A binder for this site on the sporulation protein YabP had to meet two kinds of surface at once: strands that mixed charged and hydrophobic side chains, and a helical tail rich in phenylalanine and lysine. The chemical problem was to cover the oily groups without burying a charge that had no partner.

The target sequence was: MEHSISLKDRSNLVISGVDHIYSFNDKRVELLTSAGRLIVEGEGLDMNKLNLEESIISVEGTVNSINYAKDKKPEEKFFKKVFK

The starting binder, a nanobody, was: QVQLVESGGGLVQAGGSLRLSCAVSGRSVSLATVGWFRQAPGKEREFVAGIFGISGSTYVADSAKGRFTISRDNAKNSVYLQMDSLKPEDTALYYCAADVMDIPGRSGDVSYSDYWGQGTQVTVSS

Predicted structure:
Amino acid sequence: MEHSISLKDRSNLVISGVDHIYSFNDKRVELLTSAGRLIVEGEGLDMNKLNLEESIISVEGTVNSINYAKDKKPEEKFFKKVFK
Amino acid sequence: QVQLVESGGGLVQAGGSLRLSCAVSGRSVSLATVGWFRQAPGKEREFVAGIFGISGSTYVADSAKGRFTISRDNAKNSVYLQMDSLKPEDTALYYCAADVMDIPGRSGDVSYSDYWGQGTQVTVSS
Repeated sequence: MEHSISLKDRSNLVISGVDHIYSFNDKRVELLTSAGRLIVEGEGLDMNKLNLEESIISVEGTVNSINYAKDKKPEEKFFKKVFK
Repeated sequence: QVQLVESGGGLVQAGGSLRLSCAVSGRSVSLATVGWFRQAPGKEREFVAGIFGISGSTYVADSAKGRFTISRDNAKNSVYLQMDSLKPEDTALYYCAADVMDIPGRSGDVSYSDYWGQGTQVTVSS
């Protein structure tokens, strides 16, 4: 699954290749993508669209930062951690 | 509410195949990340394969890579583990587990709840 991001006007963010949503609120979105863990910070963030066939999430609001975590995590570790 | 029921286990000779099913009820399987785990007597539970709910992307543990395939059928709300080239070492009680997303309203917190099935026995004879 290919991962991409597209940000228009610093306010309309489309994210593809999403595997898992760790958290979402009006200031912060944390996701697992096929390219690793992605953290979006902003104000008034709202998730408008979840397309399961395309694994696409659309986020509106003011985007302040988009960061990838440094360490890539093994997928096996993810599944072990999720299912204690 | 959410329940997982495994089936498809049994006795098979080495080199044979089995297909395990994990039927999910109470929630759409497309909102769940599902994993297969196994536990042999006297050993710790071990991850076998998993499928991400949102993307449908899969991962198979090294011990089963190339032999096992995980898949999802949304129409039957089920996840499958196709096990080929079975070895006696694969003998175990196999469980499915689902981490189900509780969909919040707009701008709400995301939370997940874990569910486990009862298990289905796989026995591979030499």

Residues are numbered sequentially along each chain, not by an antibody scheme. All structures and changes in binding described here were computed, and none was measured in a laboratory.

In the starting model, the nanobody's framework residues F37, F47 and W116 lay against the target's tail, around F79 and F83. CDR2 reached the target's strand from V18 to I21, while CDR3 touched target I21, D46, V82 and F83. A script chose the swaps, making each step on the best design so far.

The first step combined F52L in CDR2 with A97S in CDR3, and predicted affinity was lower. The binder's F52 had bridged target D19, L32, F78 and F79, whereas leucine kept only D19. Serine gave up the contact between A97 and target F83. Both swaps removed nonpolar packing, so either could have been responsible, and new contacts elsewhere did not compensate.

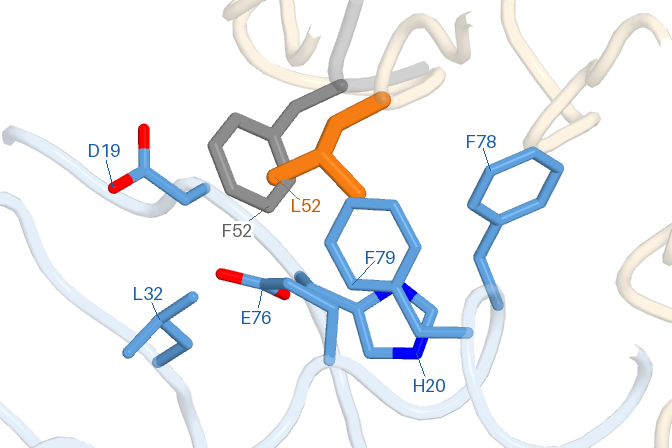
F52L is shown with the old side chain in gray, the new one in orange, and target residues including D19, L32, F78 and F79 in blue. Throughout, dashed lines are the polar contacts of just the one model drawn; the text counts only contacts that most of the models share.

F52L was next joined by S55N and S57R, also in CDR2, with a strongly negative predicted effect. The binder's S55 had hydrogen-bonded to target D19, and S57 had only grazed M1 and D19. The variant could not be placed reliably on the target, so what the longer side chains did there was unknown.

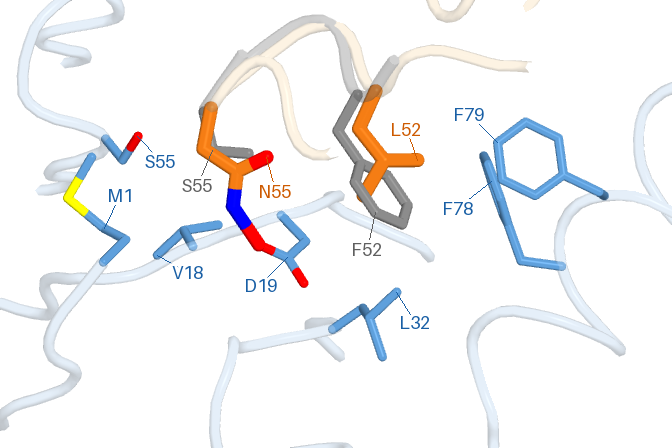
F52L and S55N are shown near target V18, D19, L32, F78 and F79.

Combining F52V with the CDR3 swaps S107G and D114S lowered predicted affinity. Valine reached target D19, P74, F78 and F79, but not L32. Glycine removed the hydrogen bond from S107 to target D46, while S114 gained one to the backbone of target V82. The binder's I54 also lost target H20, I21 and L52, suggesting that CDR2 had settled differently.

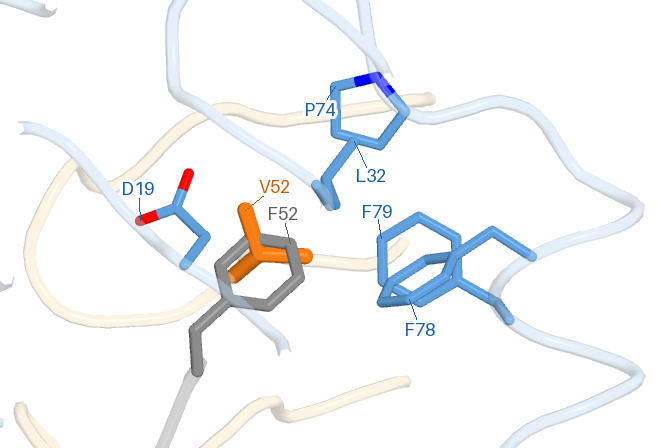
F52V is shown among target D19, L32, P74, F78 and F79.

With G50E in CDR2 and S107Y in CDR3, predicted affinity fell steeply. No dependable model of the complex emerged. G50 had sat just within reach of target F79, so glutamate may have forced bulk and charge against an aromatic ring, although tyrosine also replaced the serine that bonded to target D46.

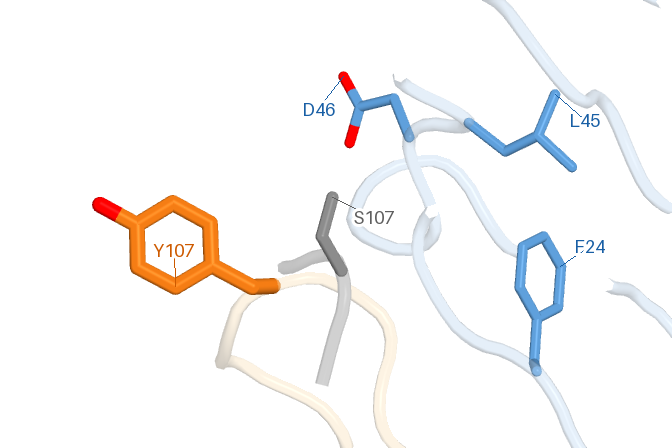
S107Y is shown near target F24, L45 and D46.

Pairing F52T with A97L had a large negative predicted effect. Threonine put a short polar group where a ring had met target L32, F78 and F79, and leucine enlarged a small residue already touching target F83. A gap at one position and crowding at the other were both plausible, but the model was too uncertain to show either.

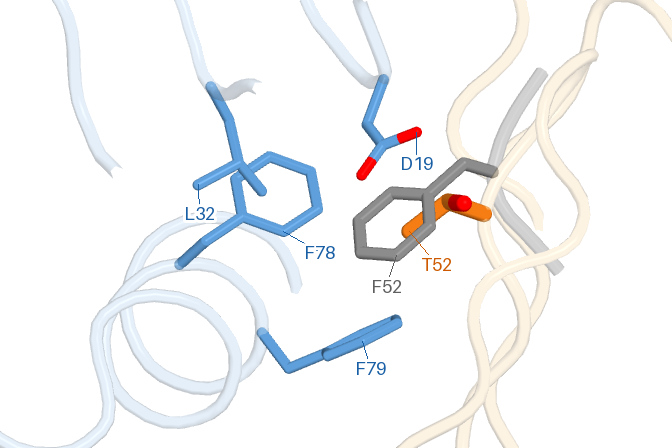
F52T is shown with target D19, L32, F78 and F79.

When S107Y was combined with D109L, also in CDR3, predicted affinity was essentially unchanged, and neither swap was kept. Tyrosine lost the hydrogen bond to target D46 and only brushed the surface nearby. Leucine made no lasting contact where aspartate had grazed target F24 and N25. This stretch of CDR3 therefore seemed peripheral, which made G50E the likelier cause of the earlier drop.

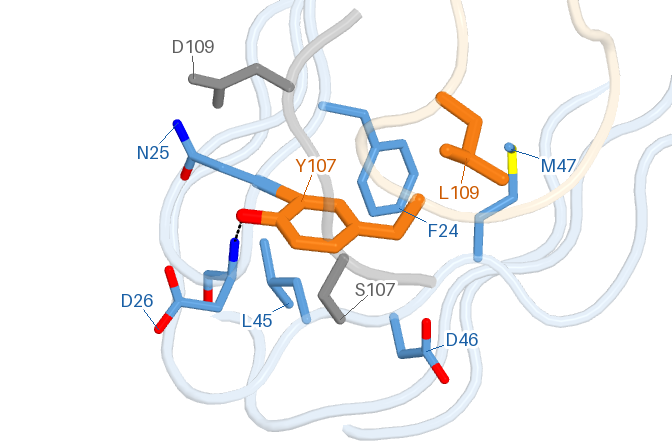
S107Y and D109L are shown near target F24, N25, D46 and M47.

F52L on its own gave lower predicted affinity. Leucine touched target D19, F78 and F79 this time, but again missed L32. With the swap isolated, hydrophobicity alone appeared insufficient: a flat ring probably spanned this patch better than a shorter, branched chain.

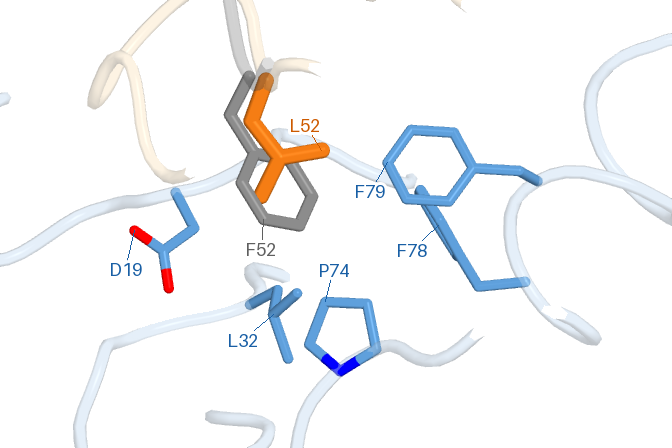
F52L is shown with target D19, L32, P74, F78 and F79.

The next step brought together T33W in CDR1, F52H and A97D, and the predicted effect was sharply negative. T33 and A97 had been small residues resting on target F79 and F83, respectively. The swaps added great bulk at the first and charge at the second, while making the ring at 52 smaller and more polar. With no trustworthy binding geometry, their effects could not be separated.

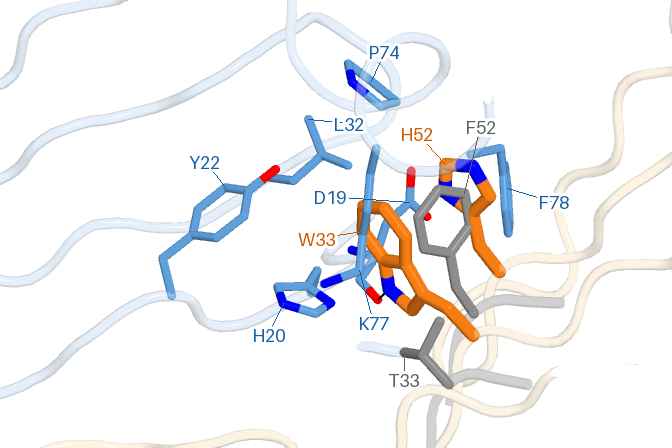
T33W and F52H are shown near target D19, H20, Y22, L32 and F78.

For F52K with D109H, predicted affinity was much lower. The arrangement of the complex was left unresolved. Lysine might in principle have paired with target D19, but it also put a charge beside L32, F78 and F79. That seemed a likelier liability than histidine at 109, a position where leucine had been tolerated.

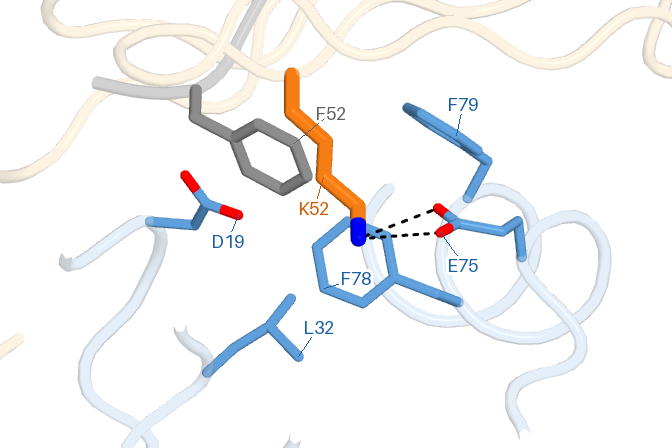
F52K is shown near target D19, L32, E75, F78 and F79.

F52W together with S55D also reduced predicted affinity greatly. Tryptophan was aromatic but wider than phenylalanine, and aspartate replaced the binder's hydrogen-bond donor to target D19 with a like charge. Crowding or repulsion could have explained the result, though no reliable complex was available to test either.

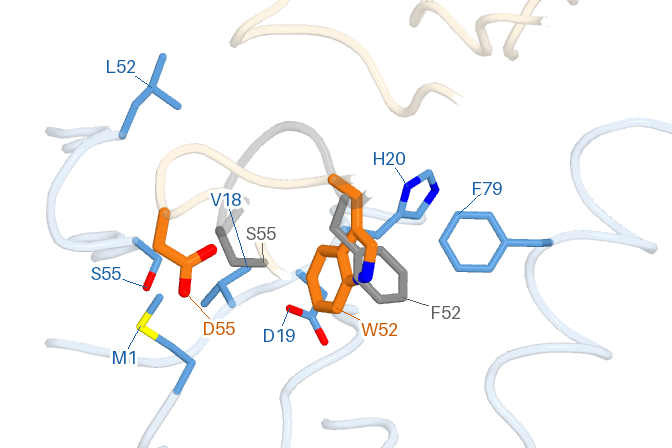
F52W and S55D are laid onto the earlier design's pose, near target M1, V18, D19, H20 and F79.

The single swap F52Y had a positive predicted effect. Tyrosine retained the packing on target D19, L32, F78 and F79 and added K73, although the binder's I54 lost its contact with target L52. The likely advantage was that the same ring covered the hydrophobic patch while its hydroxyl extended toward a polar rim. This variant became the best design so far.

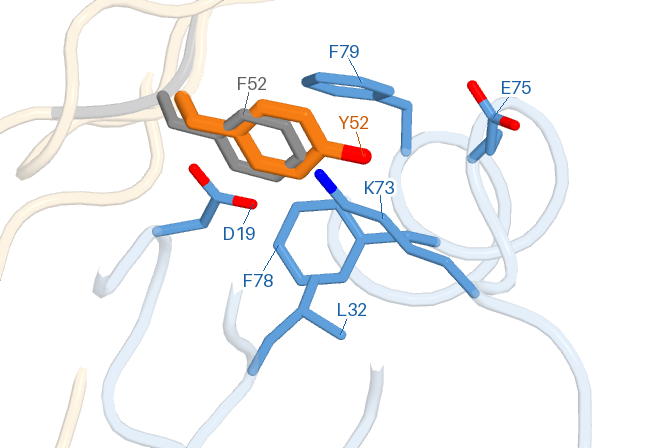
F52Y is shown among target D19, L32, K73, E75, F78 and F79.

On that background, T33D and D109G made predicted affinity far lower. T33 had packed on target F79 and F83; aspartate abandoned both and hydrogen-bonded to target H20. The binder's Y52 also lost target K73. Glycine at 109 merely grazed target F24, much as aspartate had, so the likelier cost was trading aromatic packing for a charge at 33.

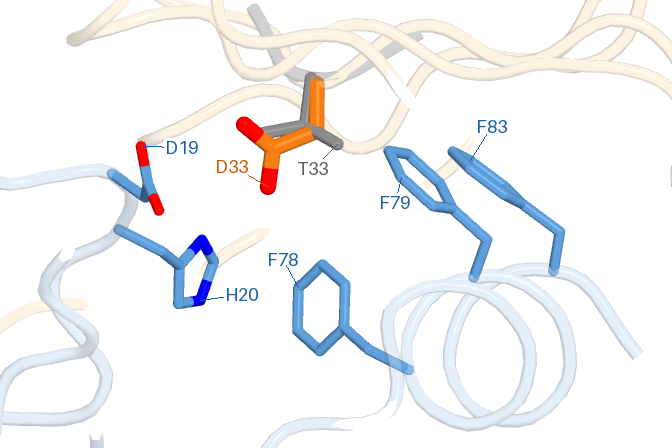
T33D is shown with target D19, H20, F78, F79 and F83.

G53D in CDR2 and S111T in CDR3 raised predicted affinity greatly. Glycine had offered only a faint contact with target D19, whereas aspartate packed on target H20 and hydrogen-bonded to it. The binder's Y59 also gained target F79. Neither serine nor threonine at 111 held a steady contact, so the gain probably came from D53, though it was never tried alone. Unlike D33, it reached the histidine without sacrificing hydrophobic packing. Both swaps were carried forward.

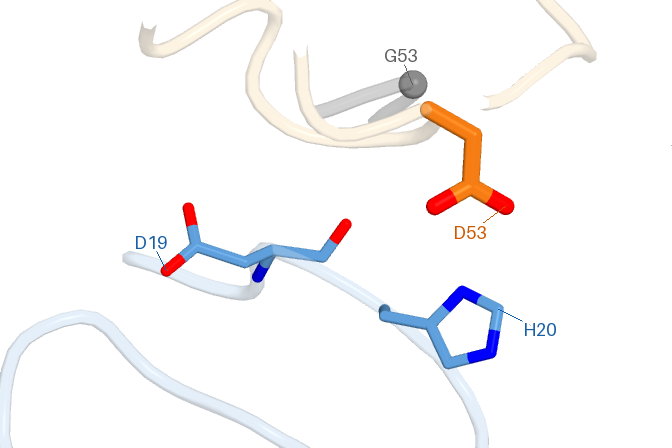
G53D is shown beside target D19 and H20.

The following step added T33V, the CDR3 swap D99H and D109G, and predicted affinity was higher again. Valine, similar to threonine in shape but nonpolar, kept the contacts then present with target F78, F79 and F83 and added H20. Histidine preserved the packing on target V82 and F83 and formed a hydrogen bond to the V82 backbone. The binder's D114 and W116 also engaged the target's last residue, K84.

Glycine at 109 gave up a backbone hydrogen bond to target F24, but its presence in an improved design supported the suspicion that T33D had caused the earlier loss. A closer fit to the tail seemed the best explanation for the gain, and all three swaps entered the best design so far.

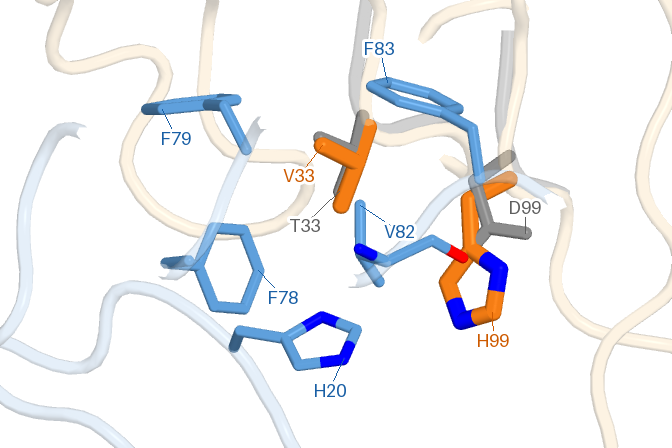
T33V and D99H are shown with target H20, F78, F79, V82 and F83.

G50M, made alone, had a strongly negative predicted effect. Methionine found contacts with target E75 and F78, but the binder's V33 lost target F79, and F47 lost target E76 and K80. The new side chain apparently displaced the helix from its seat. Together with G50E, this suggested that glycine was valuable for the room it left.

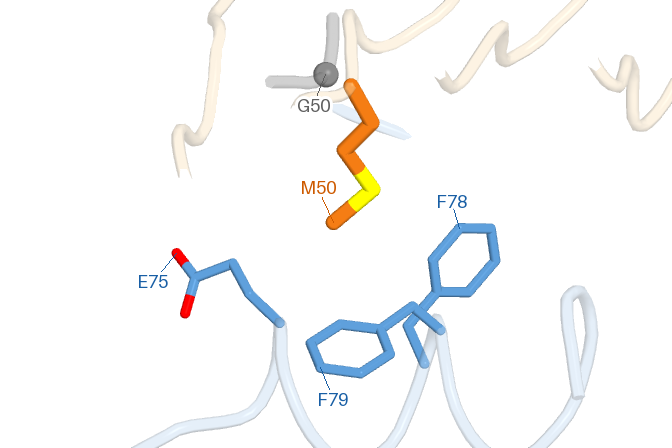
G50M is shown near target E75, F78 and F79.

With G35K in CDR1, Y52I and D114R, predicted affinity dropped a long way. The complex could no longer be modelled with confidence. G35 had lain close to target F83, Y52 had by then acquired a hydrogen bond to target E75, and D114 had touched target F83 and K84. Lysine could have crowded F83, isoleucine removed both ring and hydroxyl, and arginine brought positive charge toward a lysine, but none could be singled out.

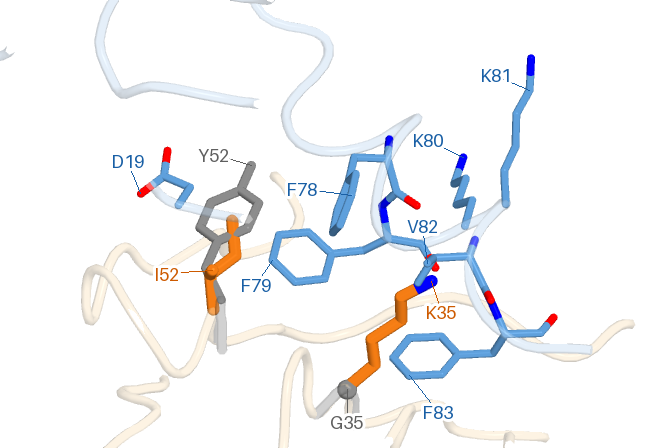
Y52I and G35K are laid onto the earlier design's pose, near target D19, F78, F79, V82 and F83.

Y52F and S55N, combined with Y112F in CDR3, gave much lower predicted affinity. Phenylalanine at 52 still covered the hydrophobic patch but lost target K73 and the hydrogen bond to E75. Asparagine kept a bond to target D19 but lost M1 and the backbone pairing with V18. F112 still touched target H20, without tyrosine's bond to the I21 backbone. The binder's D53 also stopped packing on H20. The combined loss suggested that these polar links helped hold the loops in position, and a new salt bridge from binder D62 to target K73 did not make up for them.

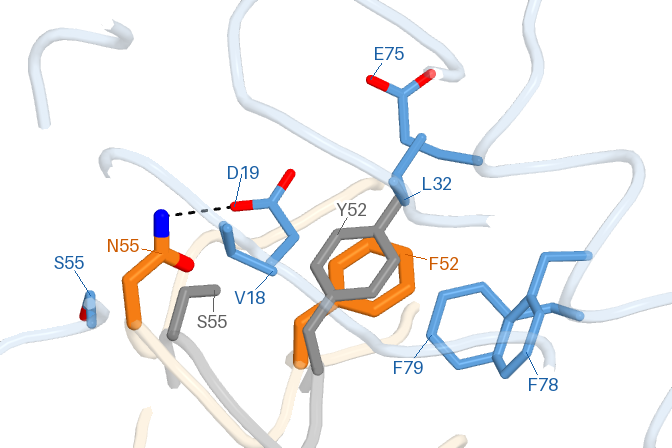
Y52F and S55N are shown with target V18, D19, L32, E75, F78 and F79.

The best design overall carried T33V, F52Y, G53D, D99H, D109G and S111T. Its interface was confidently modelled, and its predicted affinity was far higher than at the start.

Its sequence was: QVQLVESGGGLVQAGGSLRLSCAVSGRSVSLAVVGWFRQAPGKEREFVAGIYDISGSTYVADSAKGRFTISRDNAKNSVYLQMDSLKPEDTALYYCAAHVMDIPGRSGGVTYSDYWGQGTQVTVSS

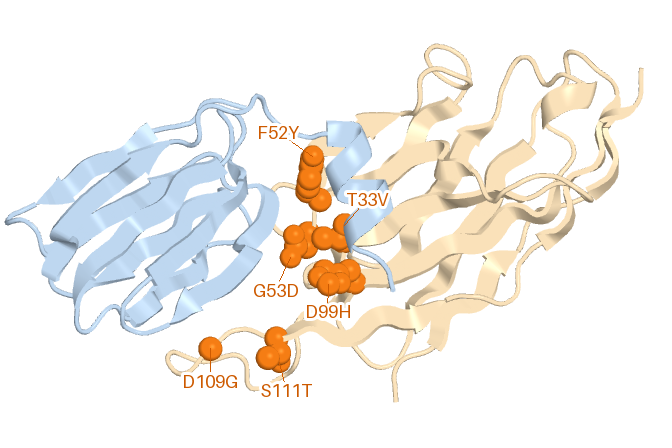
The final complex is shown with the target in pale blue, the binder in pale orange, and side chains that differ from the start as orange spheres.

The predictions favored a binder that cradled the target's F78, F79 and F83 and made hydrogen bonds around them. Tyrosine suited binder position 52 best, spanning target L32 and the helix while reaching K73 and E75. Compact, nonpolar V33 and A97, with aromatic F37, F47, Y59 and W116, completed the seat, and glycine at 50 left it room. Along the target's strand, the favored design used I54 for packing, S55 for V18 and D19, D53 for H20, and Y112 for the I21 backbone. H99, D114 and W116 bonded to the backbone at the end of the tail, while positions 107 and 109 appeared to matter little.

The clearest things to avoid, on these predictions, were a long side chain at 50 and loss of the ring at 52. On evidence from combined swaps, the models also disfavored charge or bulk at 33, 35 and 97, tryptophan at 52, and replacing the binder's S55. A new contact tended to be worthwhile only when it left the packing on the target's phenylalanines intact.